A tryptophan on a loop, with a broad indole ring and an NH that can donate a hydrogen bond, is the most distinctive residue of this site on an HNH endonuclease. The binder is a helical miniprotein of 70 residues.

Target sequence: MSERECRRLLAVRSEAFCERCTRWGRLTLHHRLKRSQGGLWTPDNCVLLCGHGTAGCHGWIEHHPQRAEAEGWHVRPWQDPAEVPVLYRGNEWSLLTTEGTRERLRENPQRFPPAPEGGPVQ

Starting binder: QKLESIKGMSPSMQIKRIISLYFIEQNGDLDTLYSLYENNPELSAAVNAGDEDAVLAMAAEKLKKHAEEQ

All structures and binding effects here are computed, not measured. Each mutant is built on and compared with the reference, the best design so far, which is replaced only when a mutant scores above it. Residues belong to the binder unless marked as the target's.

What does K16V+I19K do to the starting design?

Prediction: It scores below the reference. Val16, in helix 1, touches target Trp24 as lysine did, but Lys19 gives up isoleucine's faint contact with that ring. Ser20 also loses its hydrogen bonds to target Trp24 and the target Glu15 backbone, which may outweigh new contacts from Met9, Met13 and Ile24.

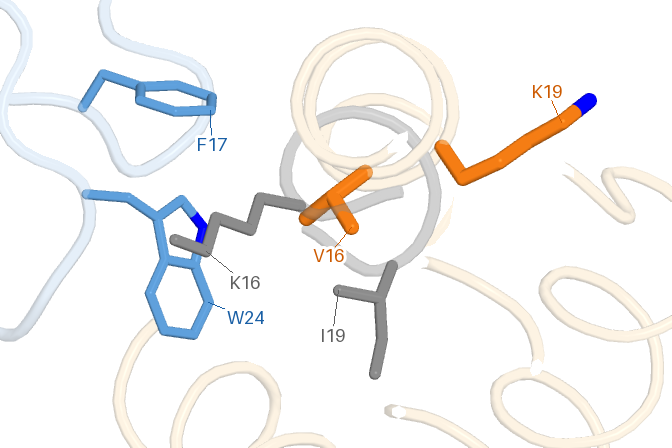
K16V+I19K near target Phe17 and Trp24, with old side chains gray, new ones orange and target residues blue. Here and below, any dashes link polar atoms that lie close in one sampled model; some don't hold up in repeat predictions, and the text doesn't count them.

How does M13W+S20R fare?

Prediction: The mutant scores far below the reference, and no reliable complex emerges. Met13 only grazes target Phe17, whereas Ser20 lies against target Glu15 and makes two hydrogen bonds. Arginine is probably too long for that space, though the bulky Trp13 may contribute.

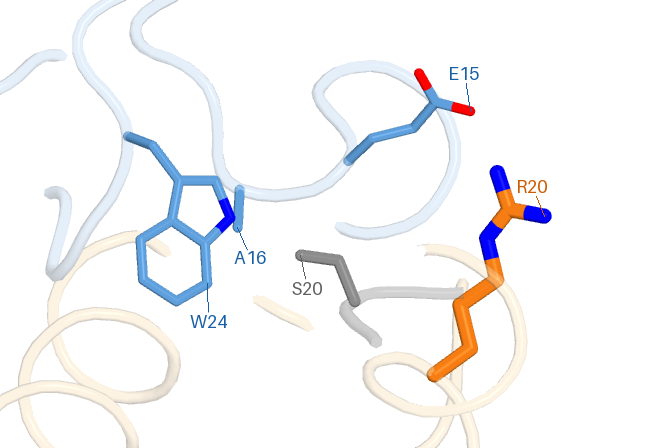
S20R overlaid on the reference pose, with target Glu15, Ala16 and Trp24.

What follows from D31T+E38Q in helix 2?

Prediction: A score below the reference. Asp31 brushes target Arg26 and Glu38 forms a salt bridge with it; neither neutral replacement holds a contact. This suggests that the arginine favors an acidic partner.

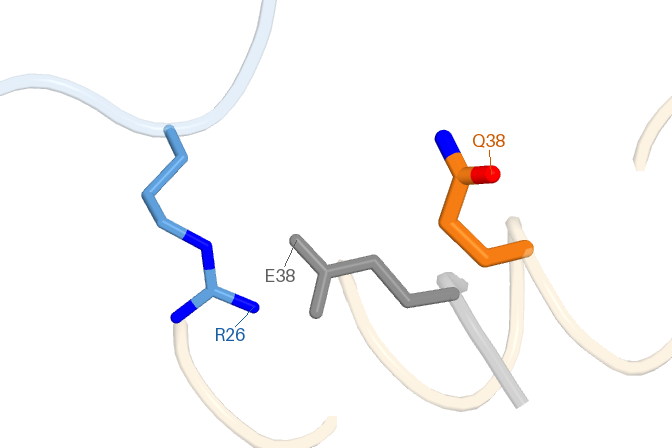
E38Q with target Arg26.

What happens with the two tyrosines of K16Y+R17Y?

Prediction: This pair scores far below the reference, with its placement uncertain. In the reference, Lys16 meets target Trp24, while Arg17 lies against target Phe17 and pairs with target Glu15. Two rigid rings may crowd a space that flexible chains fit.

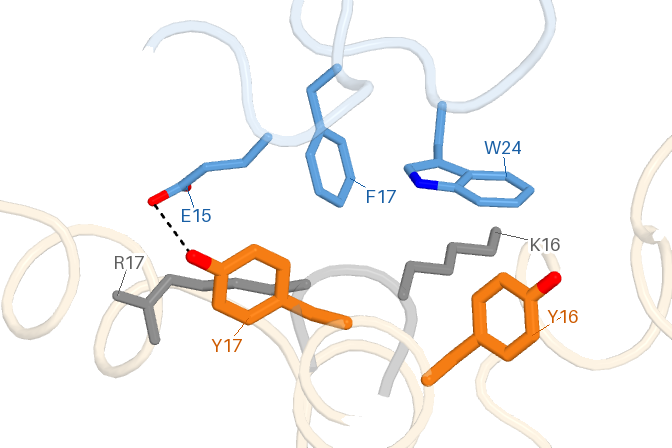
K16Y+R17Y with target Glu15, Phe17 and Trp24.

And if Y34L+Y37L removes two tyrosines from helix 2?

Prediction: It scores below the reference. Leu34 keeps contact with target Gly25 and Arg26 but cannot hydrogen-bond to the Gly25 backbone. Leu37 still meets target Trp24, joined by Ile19, Leu33 and Val47 as the binder moves. These gains may not make up for the aromatic surface removed.

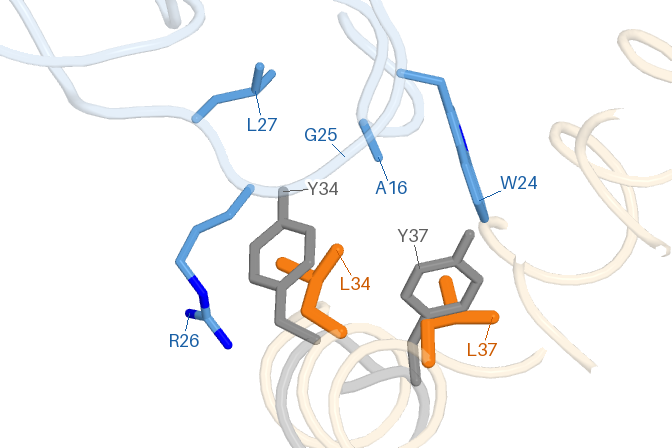
Y34L+Y37L with target Trp24, Gly25 and Arg26.

Where does I24D+Y37W+E38F land?

Prediction: Far below the reference, without a dependable binding mode. Asp24 puts a charge where isoleucine covers target Ala11 and Val12, Trp37 adds bulk beside target Trp24, and Phe38 cannot pair with target Arg26. Any of these could be responsible.

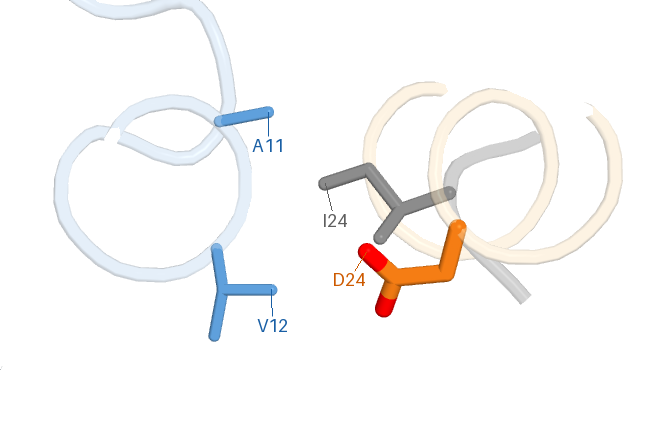
I24D overlaid on the reference pose, with target Ala11 and Val12.

What is the effect of D29R+L33I?

Prediction: The mutant scores below the reference. Loop position 29 has no lasting contact either way. Ile33 meets target Trp24 more fully than leucine does, while Ser20 loses some contact with target Glu15. These small changes do not clearly explain the result.

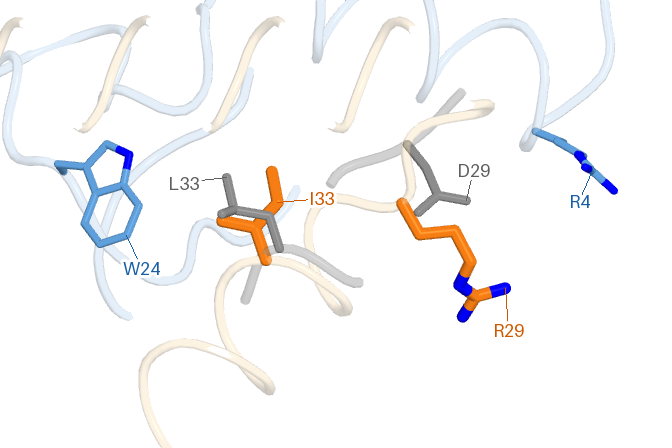
D29R+L33I with target Arg4 and Trp24.

How does S20M+Y34E compare?

Prediction: It scores far below the reference and cannot be placed with confidence. Methionine lacks the small hydroxyl of Ser20, and glutamate replaces a ring lying along target Gly25 and Arg26. Both substitutions plausibly spoil the fit.

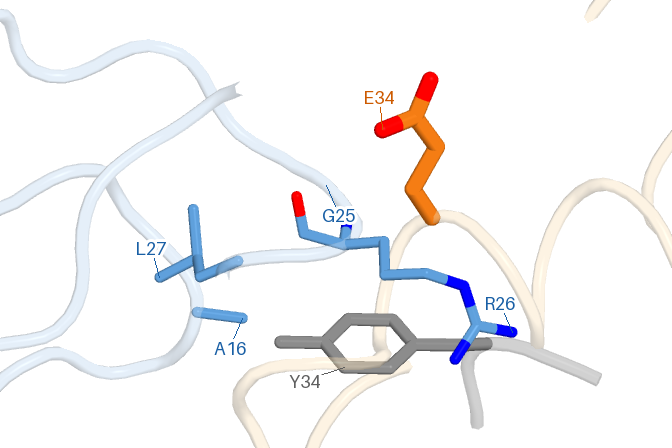
Y34E overlaid on the reference pose, with target Gly25 and Arg26.

What comes of L30E+E38A?

Prediction: A score far below the reference, and no trustworthy complex. Leu30, in helix 2, covers target Ala11 and Ala16, whose methyl groups offer a carboxylate no partner. Ala38 also removes the charge that pairs with target Arg26, so the cost may be shared.

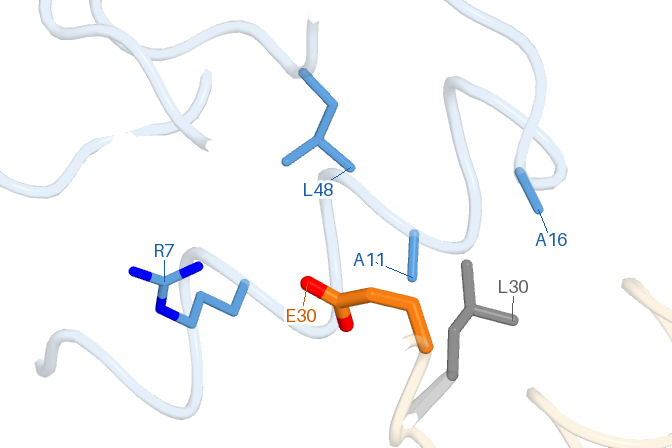
L30E with target Arg7, Ala11 and Ala16.

What does K16L+L30Q change?

Prediction: This mutant scores far below the reference. Leu16 keeps the contact with target Trp24, but Gln30 leaves target Ala16 and only skims target Ala11. Ser20 loses its hold on target Glu15, and Ile24 on target Val12. A polar residue at 30 may loosen this whole edge.

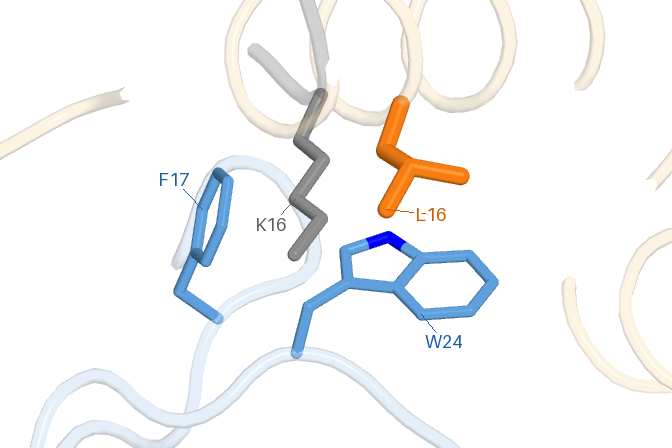
K16L with target Phe17 and Trp24.

How does D29W+L30K perform?

Prediction: It scores far below the reference, with no convincing arrangement on the target. Asp29 has no regular contact to lose, so suspicion falls on the charge of Lys30 beside the target alanines, although Trp29 is not tested alone.

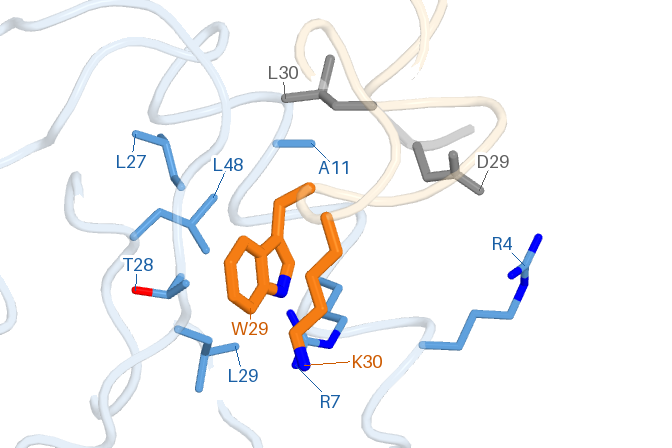
D29W+L30K overlaid on the reference pose, with target Arg4, Arg7 and Ala11.

What about K16N+Y37W?

Prediction: The pair scores far below the reference, leaving the binding mode unresolved. Both original residues touch target Trp24. Asparagine may be too short to replace lysine there, and tryptophan too large to replace tyrosine.

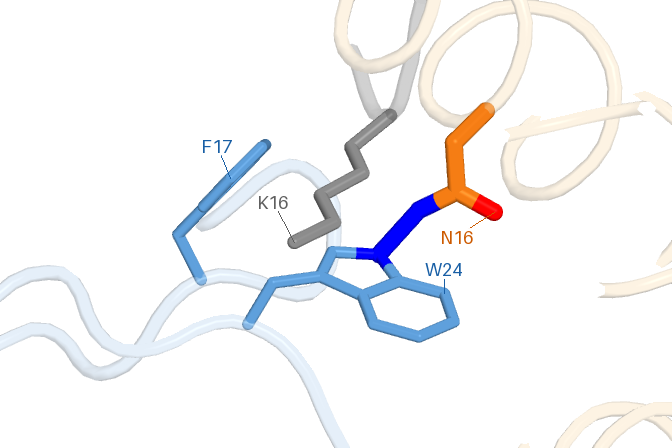
K16N with target Phe17 and Trp24.

What results from K2R+K7E+K16Q?

Prediction: The mutant scores above the reference and takes its place. Loop positions 2 and 7 stay clear of the target. Gln16 keeps lysine's contact with target Trp24, adds a backbone hydrogen bond to it and reaches target Phe17. As the binder resettles, Ile19 closes on target Trp24 and Tyr34 bonds to the target Leu27 backbone. Gln16 is the likeliest cause, but is not isolated.

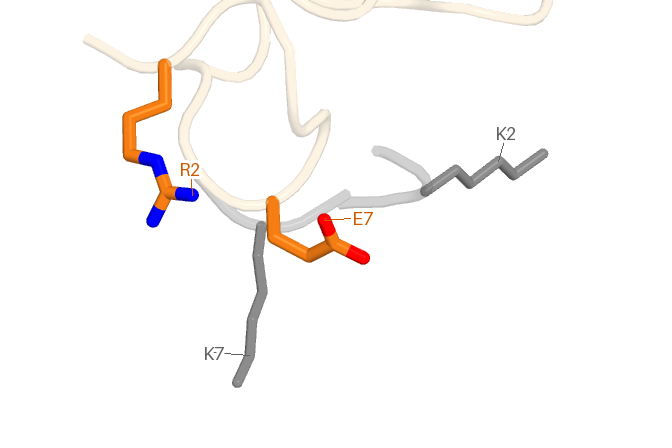
K2R+K7E with the old binder overlaid on the new pose, and no target residue close enough to draw.

How does R17S+L21K fare on this reference?

Prediction: It scores above the reference, and both substitutions are carried forward. Ser17 trades arginine's salt bridge with target Glu15 for a hydrogen bond and still touches target Phe17. Lys21 lies against target Glu15 as leucine did. The binder shifts, perhaps because serine allows a closer fit while lysine keeps a positive charge near the acid.

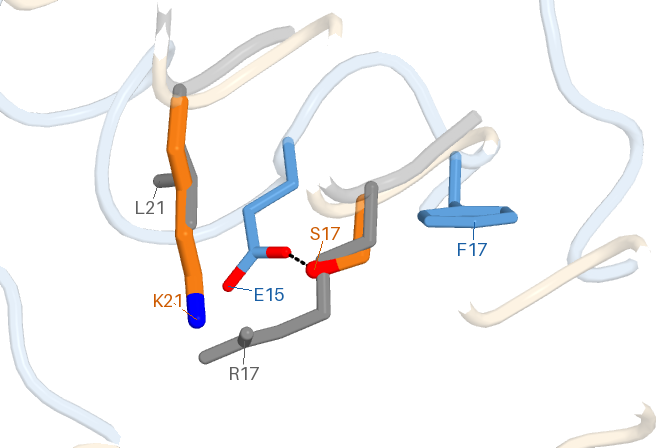
R17S+L21K with target Glu15 and Phe17.

What happens with L3Y+S20I+K21Y?

Prediction: The score falls far below the reference, and the complex is uncertain. Leu3 has no persistent contact, but Ser20 and Lys21 both meet target Glu15. Branched, nonpolar Ile20 cannot make serine's hydrogen bonds, and Tyr21 may add crowding.

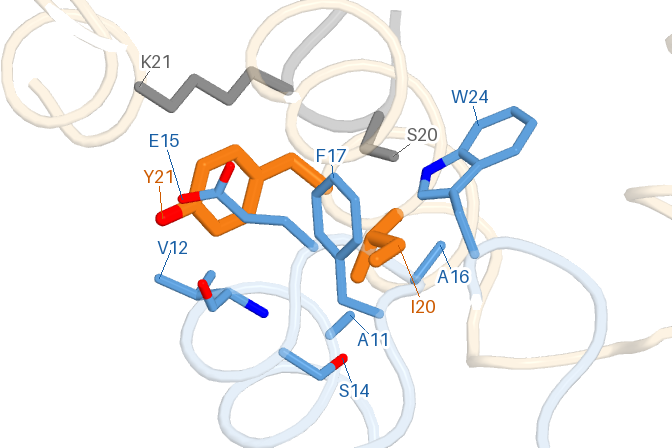
S20I+K21Y overlaid on the reference pose, with target Glu15, Ala16 and Trp24.

Where does Q1E+K21N+E38D rank?

Prediction: About level with the reference, which stays. Glu1 makes fuller contact with target Thr101, Asn21 adds a hydrogen bond to target Glu15, and Asp38 preserves the salt bridge with target Arg26. Positions 21 and 38 appear to tolerate shorter side chains of suitable chemistry.

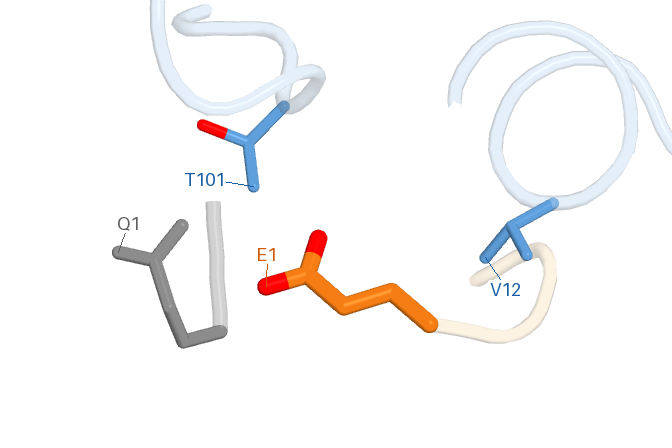
Q1E with target Val12 and Thr101, the old binder overlaid on the new pose.

What is the effect of E4K+L30F?

Prediction: It scores far below the reference. Lys4 loses glutamate's faint contact with target Arg104. Phe30 keeps both target alanines and reaches target Glu15, but the binder is displaced. The ring may be too large, or the reversed charge unwelcome near target arginines.

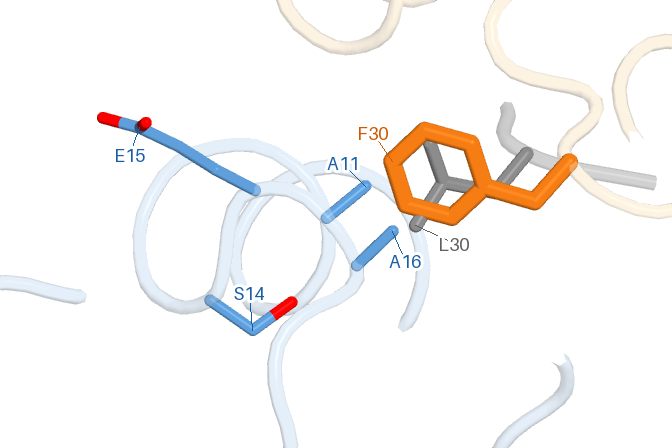
L30F with target Ala11, Glu15 and Ala16.

How does E4S+S20L compare?

Prediction: This mutant scores far below the reference and finds no reliable placement. Ser4 removes a peripheral charge near target Arg104, while Leu20 replaces the hydroxyl linking target Trp24 and the target Glu15 backbone. Every larger residue tried at 20 accompanies a steep drop, making Leu20 the stronger suspect.

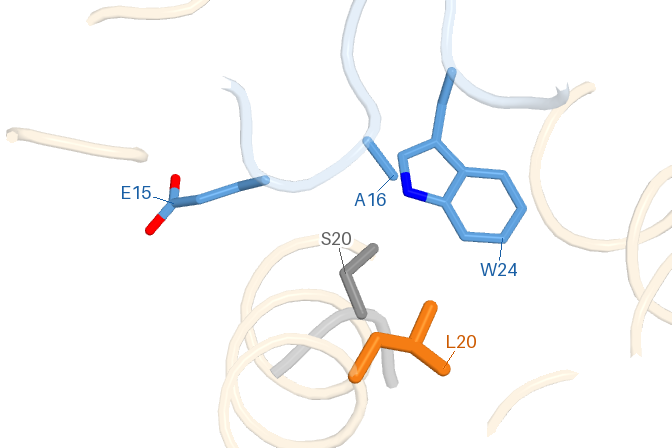
S20L with target Glu15, Ala16 and Trp24.

What does Y34M+S44R do?

Prediction: It scores above the reference and replaces it. Met34 gives up tyrosine's hydrogen bonds to the backbone of target Gly25 and Leu27, but keeps contact with target Gly25 and Arg26 and adds target Trp24. Position 44, in helix 3, stays off the interface. Flexible nonpolar contact seems to compensate for the lost bonds, though Arg44 could contribute.

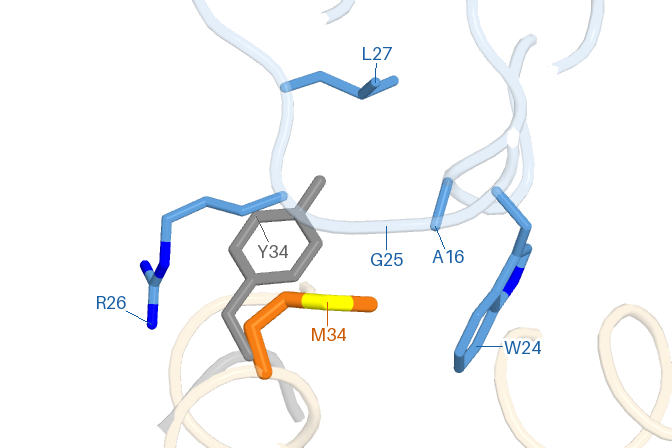
Y34M with target Trp24, Gly25, Arg26 and Leu27.

That mutant is the best design overall. It carries K2R+K7E+K16Q+R17S+L21K+Y34M+S44R and scores far above the start, with a confidently predicted interface.

Final binder: QRLESIEGMSPSMQIQSIISKYFIEQNGDLDTLMSLYENNPELRAAVNAGDEDAVLAMAAEKLKKHAEEQ

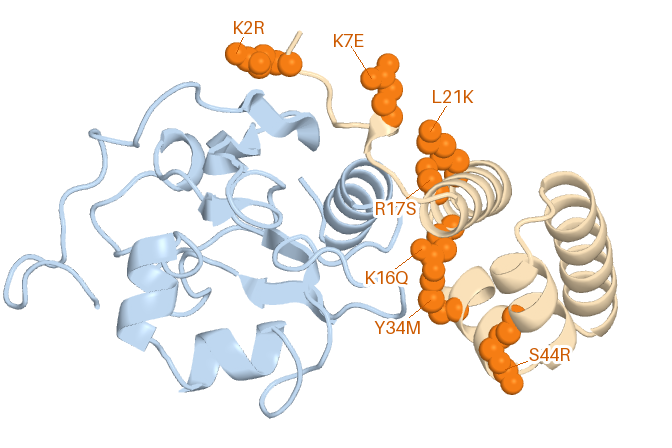
The final complex, with the target pale blue, the binder pale orange and side chains that differ from the start as orange spheres.

The predictions favor a binder that surrounds target Trp24, here with Gln16, Ile19, Leu33, Met34 and Tyr37, and places a small hydroxyl, Ser20, between that ring and the target Glu15 backbone. Target Glu15 suits serine at 17 and lysine or asparagine at 21, while Met13, Gln16 and Ser17 cover target Phe17. The patch of target Ala11, Val12 and Ala16 favors aliphatic Ile24 and Leu30, and target Arg26 favors an acid at 38. At the rim, Glu4 pairs with target Arg102, despite lying near the like charge of target Glu92.

The predictions argue against larger side chains at 20, polar, charged or aromatic ones at 30, tryptophan at 37 and loss of the charge at 38. Because every mutant combines substitutions, these preferences for individual positions remain inferences.